# Side-chain swaps in a minibinder against an SMI1/KNR4 family protein

The target was an SMI1/KNR4 family protein from Actinomycetes.

Target sequence: MLTDLERVLPRLREHRIAGGRGIDWVSIESDLGTRLPSDFIELAEAYPRFSLDDFLSVHIPEPGGERFFTAGVRETLDELSDLRDSGMSHEHVPYPEPGGLFPWGDSAEGDTFYWRTTGGHPDAWTILVSGHNDDWCAYQGTVTEYLAGLLAGTVSPDGLPPDFPREAPTLDFD

Starting minibinder sequence: RRRRFDWGNPEERAVHRMRYRVIGLAEQVGLDPRFVRALLEEFFYDNPDPDEKKEVLRFLLAALAAARQ

Co-folded model of the target and the binder:
């Protein structure tokens, strides 16, 4: 599932961690009440948290930091709840309400990257980007497909800046 | 492109996201986004507590959303 992403971002593959990272997925799933998509789990077991162009950060849990990860999810869900209470969520609701949004990343410009938790299995979840200028853009695919498509230029999500991604995107593991 | 902040800190991320949303909504209701950005930067430079920042930004978000209506 990571092959397309690693093909378009070969510097990422240079940092691949062999043998898994030992994330306690049982604790995360118990805390959040759901499994996460299998492509994201594969990504998280291969790489620590990373960002592209100092702009798009993928929220990957750290081994031993599972509660920081789930607290970060809850923080973003609380923000989405505030947006809904103010009439600004475009009818989207926070997970775990049915079809609710579940966060996986954000940008340096305040965009939030979500899964839409539709369907009976997390592998069927799709992408919704909540742009800070109130541009809400859907993508029918997984996180790894979305990232690969952005980098390859085959996904053109409205609401992201026209200079992202750069032709030679920077990669940071902070 | 952007001044770096701690991507690993959920509260810093939340403040950062909320600030951008407040500025964007302010523009929608006719305020100058450059002026609003400058005011928030000045206030938050002297007030580093993330919880206090979030309370202010939440209040502003709600007030601006009501004004848009």

All structures and changes in binding described here were computed by a model, and none was measured at the bench.

## Round 1: Arg4Asn

Arg4, in the binder's opening loop, formed salt bridges with the target's Asp54, Asp172 and Asp174. Swapping it for asparagine was predicted to be harmless, and the starting design remained the incumbent, the best design so far. Asn4 made no lasting contact, which suggests that those bridges added little, as is common for exposed charges on flexible loops.

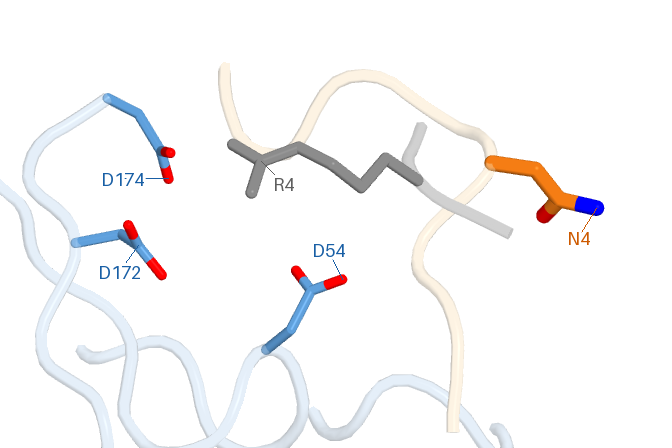
Arg4Asn, with the old side chain in gray, the new one in orange and the target's Asp54, Asp172 and Asp174 in blue. In every panel, a dashed line is a polar contact in that particular model; the description keeps to bonds found in a majority of the models.

## Round 2: Met18Tyr

Met18, on the binder's first helix, rested against the target's Glu79. With tyrosine there, the predicted effect was negative, and the swap was dropped. Tyr18 still touched Glu79 and added packing and a hydrogen bond with target Asp82, but the binder's Arg58 stopped packing against Asp82 and its Ala65 left target Met88. The rigid ring may have won its contacts at the third helix's expense.

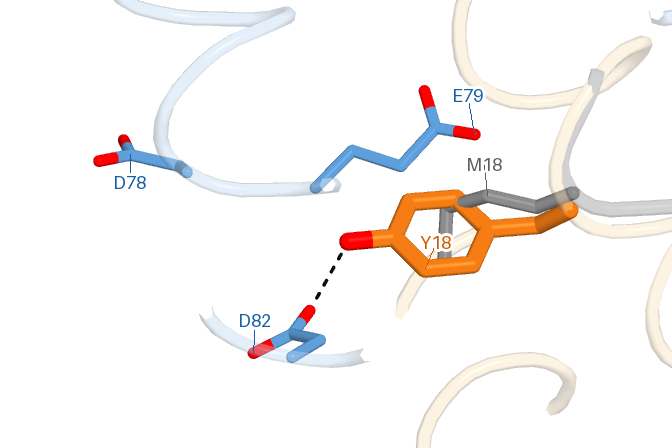
Met18Tyr beside the target's Asp78, Glu79 and Asp82.

## Round 3: Trp7Lys + Arg17Leu + Lys54Arg

The binder's loop residue Trp7 lay against a target patch including Phe55, Ser57 and Ala108. Its first-helix Arg17 paired with target Glu79 and Asp106 and hydrogen-bonded to Thr76, while its third-helix Lys54 paired with target Glu75.

By the model, the variant was far less likely to bind, and it was discarded. The binder shifted position: Lys7 held nothing steadily, and Leu17 kept only packing with target Asp106 and Gly110. Arg54 bridged to target Asp78, Glu79 and Asp82, apparently without making up for the losses, though no single swap could be blamed.

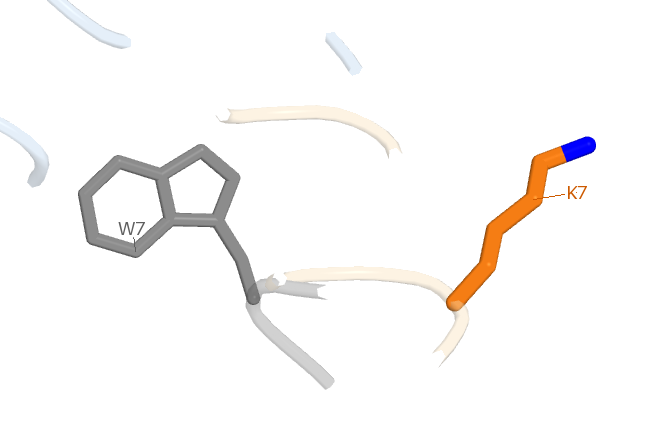
Trp7Lys, with the old binder laid onto the new pose and no target residue close enough to draw.

## Round 4: Arg17Met

This swap changed only Arg17, the binder's link to target Thr76, Glu79 and Asp106. It was predicted to be harmful, so arginine stayed. Like leucine before it, Met17 touched target Asp106 and Gly110 but made neither the salt bridges nor the hydrogen bond. This acidic site seemed to need a charged hydrogen-bond donor as well as bulk.

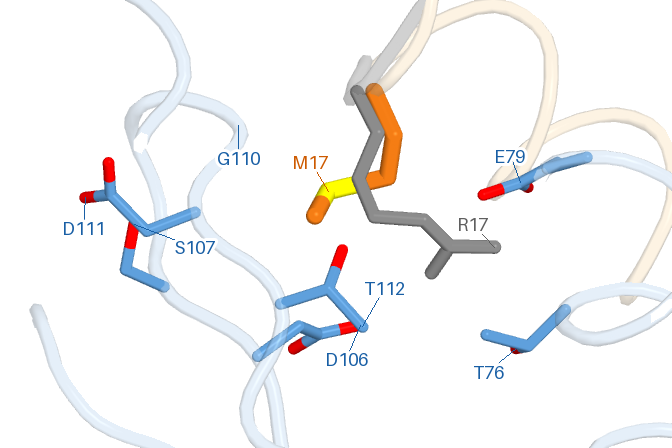
Arg17Met among target residues including Thr76, Glu79, Asp106 and Gly110.

## Round 5: Arg2Ile + Arg13Tyr + Arg21Met

In the binder's loop, Arg2 paired with target Glu109. On its first helix, Arg13 engaged target His59 and Asp106, and Arg21 lay against target Leu83 while hydrogen-bonding to Ser130 and the backbone of Gly131.

The predicted effect was strongly negative, and the incumbent stood. The model could not place the variant reliably, so no new contacts could be read. Losing so much positive charge and hydrogen bonding against an acidic surface was a plausible cause, but each swap's share was unknown.

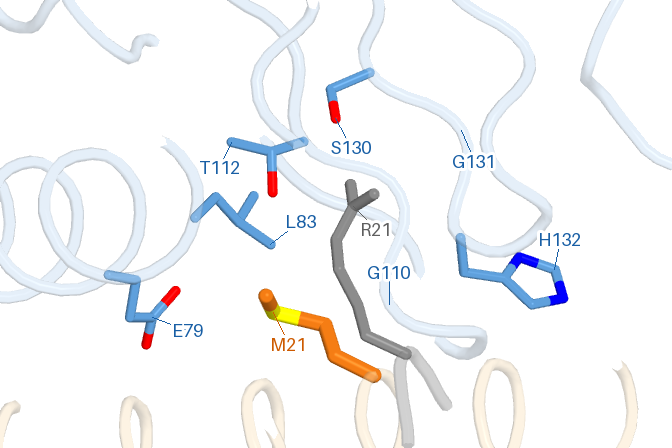
Arg21Met with nearby target residues including Leu83, Ser130 and Gly131.

## Round 6: Arg1Trp

Arg1, at the binder's tip, only grazed the target's Arg166. Tryptophan was predicted to be helpful, and this variant became the incumbent.

Trp1 itself found no stable partner. Elsewhere, binder Pro10 met target Glu75 and binder Gln28 hydrogen-bonded to the backbone of target Asn133. The binder's Glu11 also came near the like-charged Glu75, and its Arg4 lost its salt bridges. The benefit may have been indirect, since the contacts offered no clear explanation.

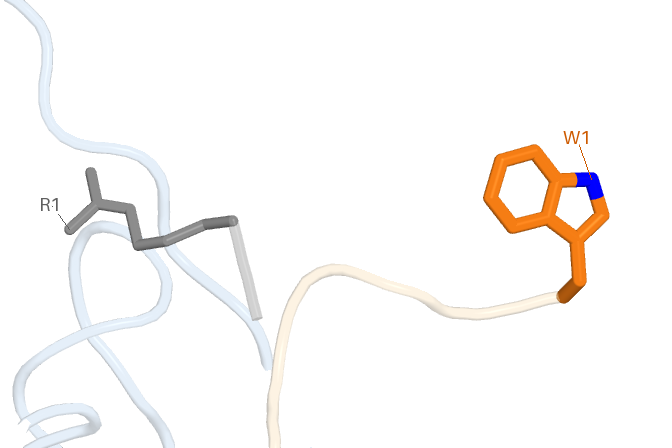
Arg1Trp, with the old binder overlaid on the new pose and no target residue within drawing range.

## Round 7: Glu11Gln

Glu11, on the binder's first helix, now sat near the target's Glu75, acid beside acid. Neutral glutamine left the design about as likely to bind, by the model, and was not kept. Gln11 merely brushed Glu75, suggesting that any repulsion it relieved had been mild.

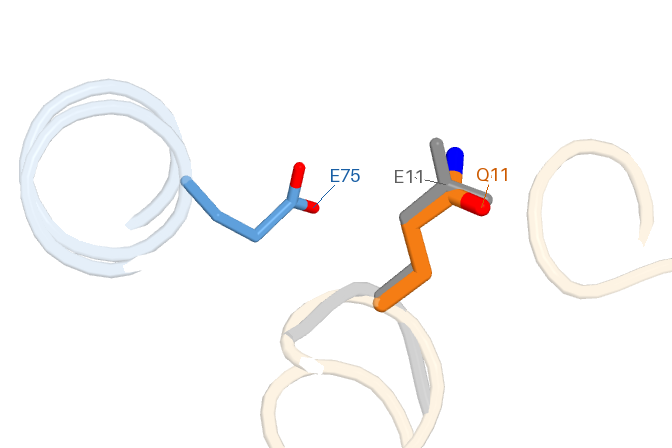
Glu11Gln next to the target's Glu75.

## Round 8: Ala67Leu

Ala67, near the end of the binder's third helix, had no regular contact with the target. The predicted effect of leucine was neutral, leaving the incumbent in place. Leu67 found no partner either, so its added hydrophobic surface probably had nothing to bury against.

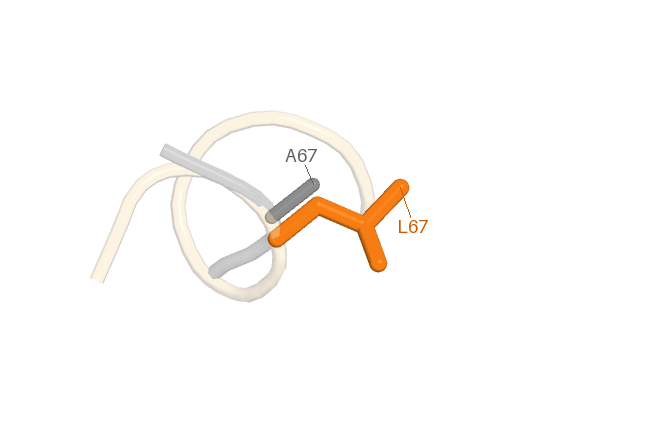
Ala67Leu, with no target residue near enough to show.

## Round 9: Gly8Ser

Gly8, in the binder's opening loop, lightly touched target Phe68. Serine was predicted to be very harmful and was rejected. Ser8 skimmed target Arg49; the binder's Pro10 lost its packing with target Glu75, while its Arg4 regained bridges to target Asp54 and Asp172. The loop may have rearranged, but these changes did not explain so large a setback.

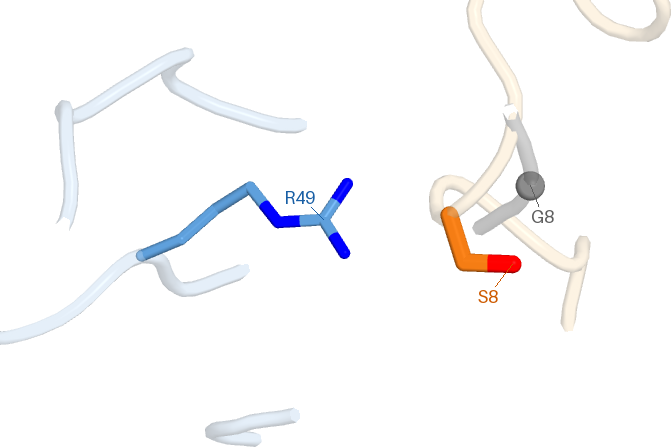
Gly8Ser near the target's Arg49.

## Round 10: Tyr20Lys

Tyr20, on the binder's first helix, packed against the target's loop residues Glu109, Gly110 and His132. Lysine made the design much less likely to bind, by the model, and was not adopted. No trustworthy arrangement of the complex emerged. Although a positive charge might seem suited to Glu109, the site probably depended on the broad, flat face of a ring.

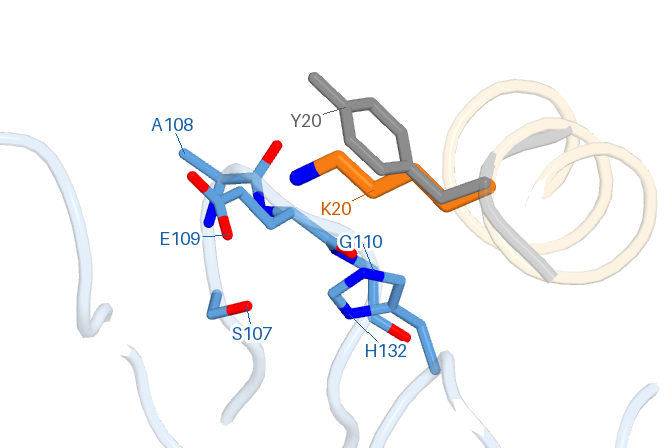
Tyr20Lys laid onto the earlier design's pose, with target residues including Glu109, Gly110 and His132.

## Round 11: His16Glu

His16, on the binder's first helix, leaned on target Ala108 and hydrogen-bonded to its backbone. The swap to glutamate was predicted to be harmless, but did not displace the incumbent. Glu16 had no persistent target contact, so the link to Ala108 appeared dispensable in this design.

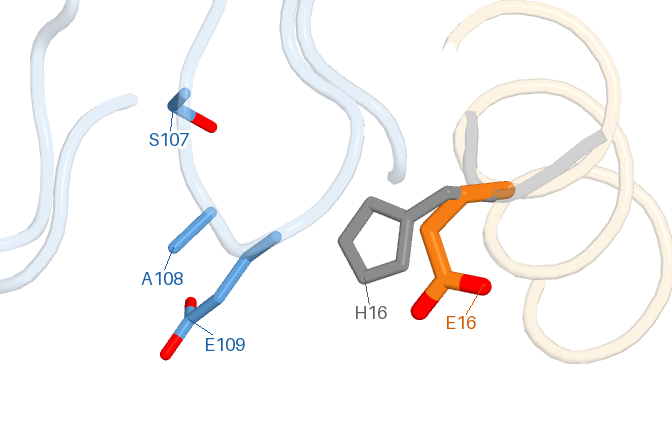
His16Glu alongside the target's Ser107, Ala108 and Glu109.

## Round 12: Asn9Asp + Tyr20Phe + Gly24Ala

The binder's loop residue Asn9 just reached target Phe68. On its first helix, Tyr20 covered target Glu109, Gly110 and His132, and Gly24 scarcely met target His132 and Asn133. Together the swaps had a positive predicted effect, and all were carried forward.

Asp9 made no firm contact, Phe20 kept a ring against Glu109 and His132, and Ala24 packed against His132 and Asn133. Alanine may have filled a small gap while steadying the helix, which it favors more than glycine does. None of these swaps was tried alone, so the credit belonged to the set.

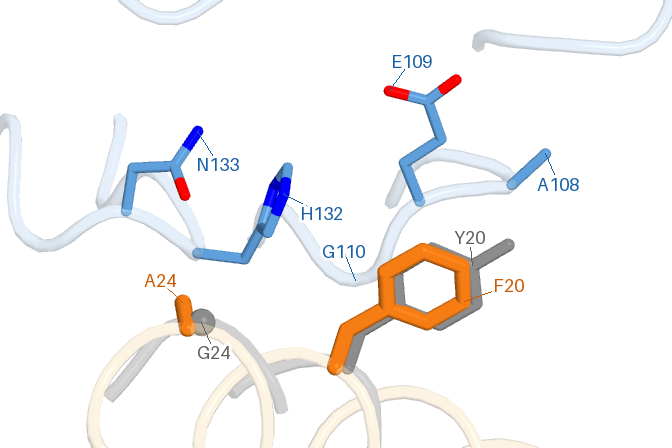
Tyr20Phe + Gly24Ala facing target residues including Glu109, His132 and Asn133.

## Round 13: Ala14Arg

Ala14, on the binder's first helix, sat against target Glu75. With arginine, the design was more likely to bind, by the model, and took over as the incumbent.

Arg14 stretched along the target's Glu75, Asp78 and Glu79 and formed salt bridges with Glu75, Asp78 and Asp82. Binder Met18 also gained packing with target Leu83. A long, positive side chain probably suited this row of helical acids, most of which alanine could not reach.

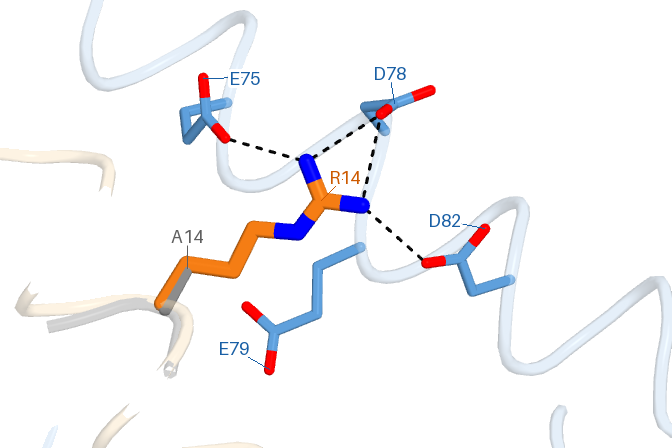
Arg14 from the Ala14Arg swap against the target's Glu75, Asp78, Glu79 and Asp82.

## Round 14: Glu11Asp + Arg14Lys + Arg68Lys

Binder Glu11 touched target Glu75, and binder Arg14 spanned the acidic row. On the binder's third helix, Arg68 lay against target Met88 and paired with Asp134. Every swap preserved charge, yet the combination was predicted to be very harmful and was set aside.

Asp11 remained near Glu75 without packing against it. Lys14 kept bridges to target Asp78 and Asp82 but lost Glu75, and Lys68 only grazed Asp134. Reach and arginine's broad hydrogen-bonding tip may have mattered beyond charge, although the swaps could not be judged separately.

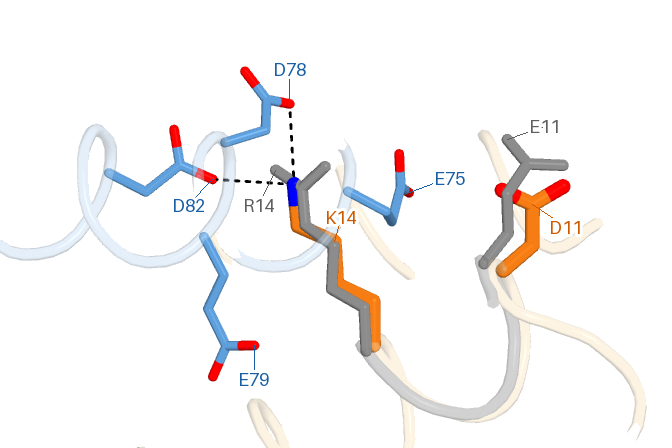
Glu11Asp + Arg14Lys opposite the target's Glu75, Asp78, Glu79 and Asp82.

## Round 15: Gly8Phe

The binder's Gly8 now made glancing contact with target Arg49 and Phe68. Phenylalanine had a neutral predicted effect and was not retained. Phe8 hardly engaged Phe68, and binder Trp7 lost its packing with Arg49. Tolerance of a large ring argued against simple crowding or a strict need for glycine as the reason for serine's result, though the incumbent had changed since then.

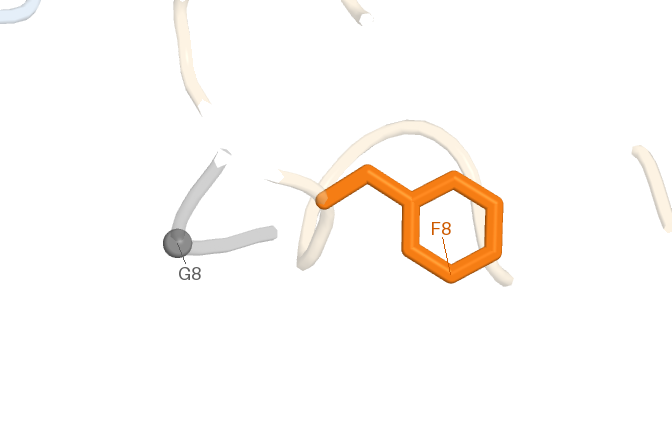
Gly8Phe, with the old binder superimposed on the new pose and no target residue close enough to appear.

## Round 16: His16Met

Binder His16 still hydrogen-bonded to the backbone of target Ala108. For methionine the predicted effect was sharply negative, so histidine stayed. Met16 loosely touched target Asp106, Ser107, Ala108 and Gly110, while binder Met18 lost target Leu83 and binder Gln28 lost its bond to target Asn133.

Glutamate had given up the Ala108 bond harmlessly in an earlier incumbent, so that loss alone was an unlikely cause. Methionine may instead have disturbed how the helix sat.

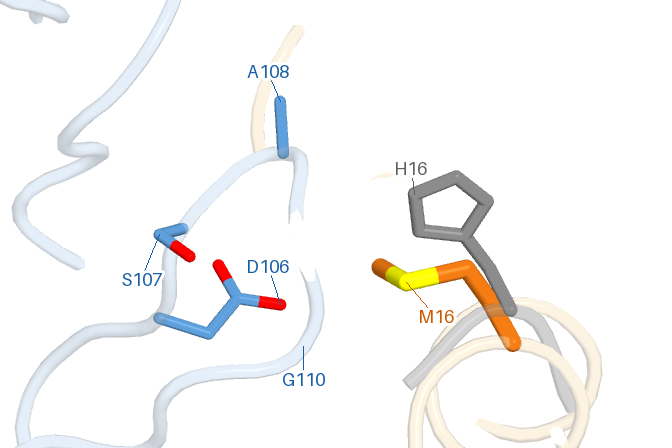
His16Met near the target's Asp106, Ser107, Ala108 and Gly110.

## Round 17: Glu11Gln + Gln28Lys + Phe35Arg

On the binder's first helix, Glu11 rested against target Glu75 and Gln28 bonded to the backbone of target Asn133. Phe35, on its second helix, had no consistent target partner. The set was predicted to be harmless, and the incumbent held.

Gln11 kept its packing without the like charge, Lys28 kept the backbone bond and added packing with Asn133, and Arg35 stayed unengaged. The interface was largely preserved, which probably explained the unchanged prediction.

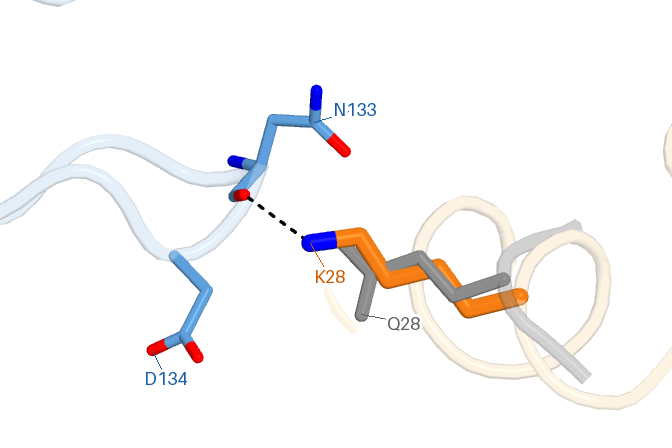
Gln28Lys from the combined variant, beside the target's Asn133 and Asp134.

## Round 18: Gln28Lys

Here the binder's Gln28, bonded to the backbone of target Asn133, was swapped alone. By the model, binding was about as likely as before, and the swap was not taken up. Lys28 again bonded to and packed against Asn133, while binder Trp7 lost target Asp174 and binder Arg68 lost target Met88. Either side chain seemed an adequate hydrogen-bond donor.

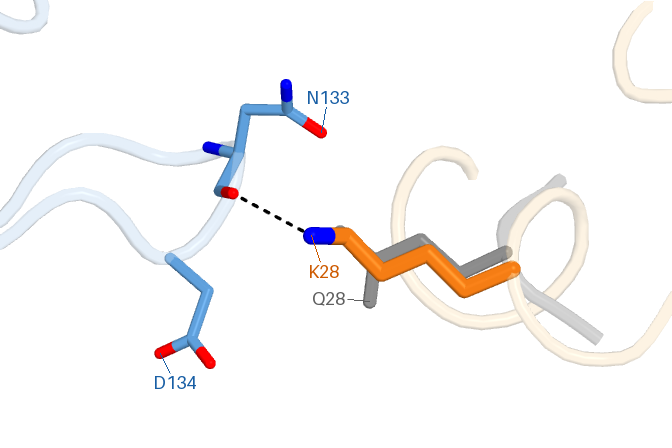
Gln28Lys alone, with the target's Asn133 and Asp134.

## The resulting design and what the target wants

The best design came from round 13 and carried Arg1Trp + Asn9Asp + Ala14Arg + Tyr20Phe + Gly24Ala. By the model, it was far more likely to bind than the starting design, and its interface was predicted with confidence.

Final sequence: WRRRFDWGDPEERRVHRMRFRVIALAEQVGLDPRFVRALLEEFFYDNPDPDEKKEVLRFLLAALAAARQ

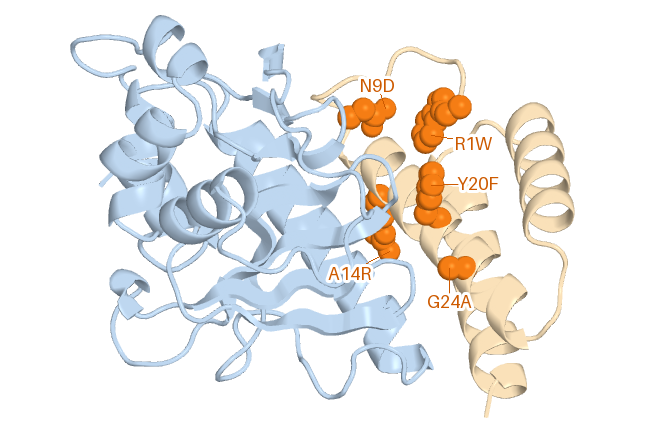
The whole final complex, with the target in pale blue, the binder in pale orange and the side chains that differ from the start as orange spheres.

The predictions favored a first helix that presented arginines to the target's acids: binder Arg14 to Glu75, Asp78 and Asp82, and binder Arg17 to Glu79 and Asp106. The binder's Arg13, Lys54, Arg58 and Arg68 added salt bridges, and its Arg21 hydrogen-bonded to target Ser130 and Gly131, though none of these was tested alone.

Beside those charges, the favored design had an aromatic ring at binder position 20 and alanine at 24, both against target His132. The binder's hydrophobic Met18, Leu25, Leu61 and Ala65 covered the patch around target Leu83 and Met88, while its Trp7 and Pro10 packed at the other end of the interface. Tryptophan was favored at position 1 for reasons the contacts left unclear.

The predictions argued against methionine at binder position 16 or 17, tyrosine at 18, lysine at 20 and serine at 8. They also disfavored the combinations that removed several interface arginines, even when lysine preserved the charge. Swaps at the loosely engaged positions 4 and 67 changed little, so the modelled advantage lay in side chains whose charge, reach and shape fitted the surface they faced.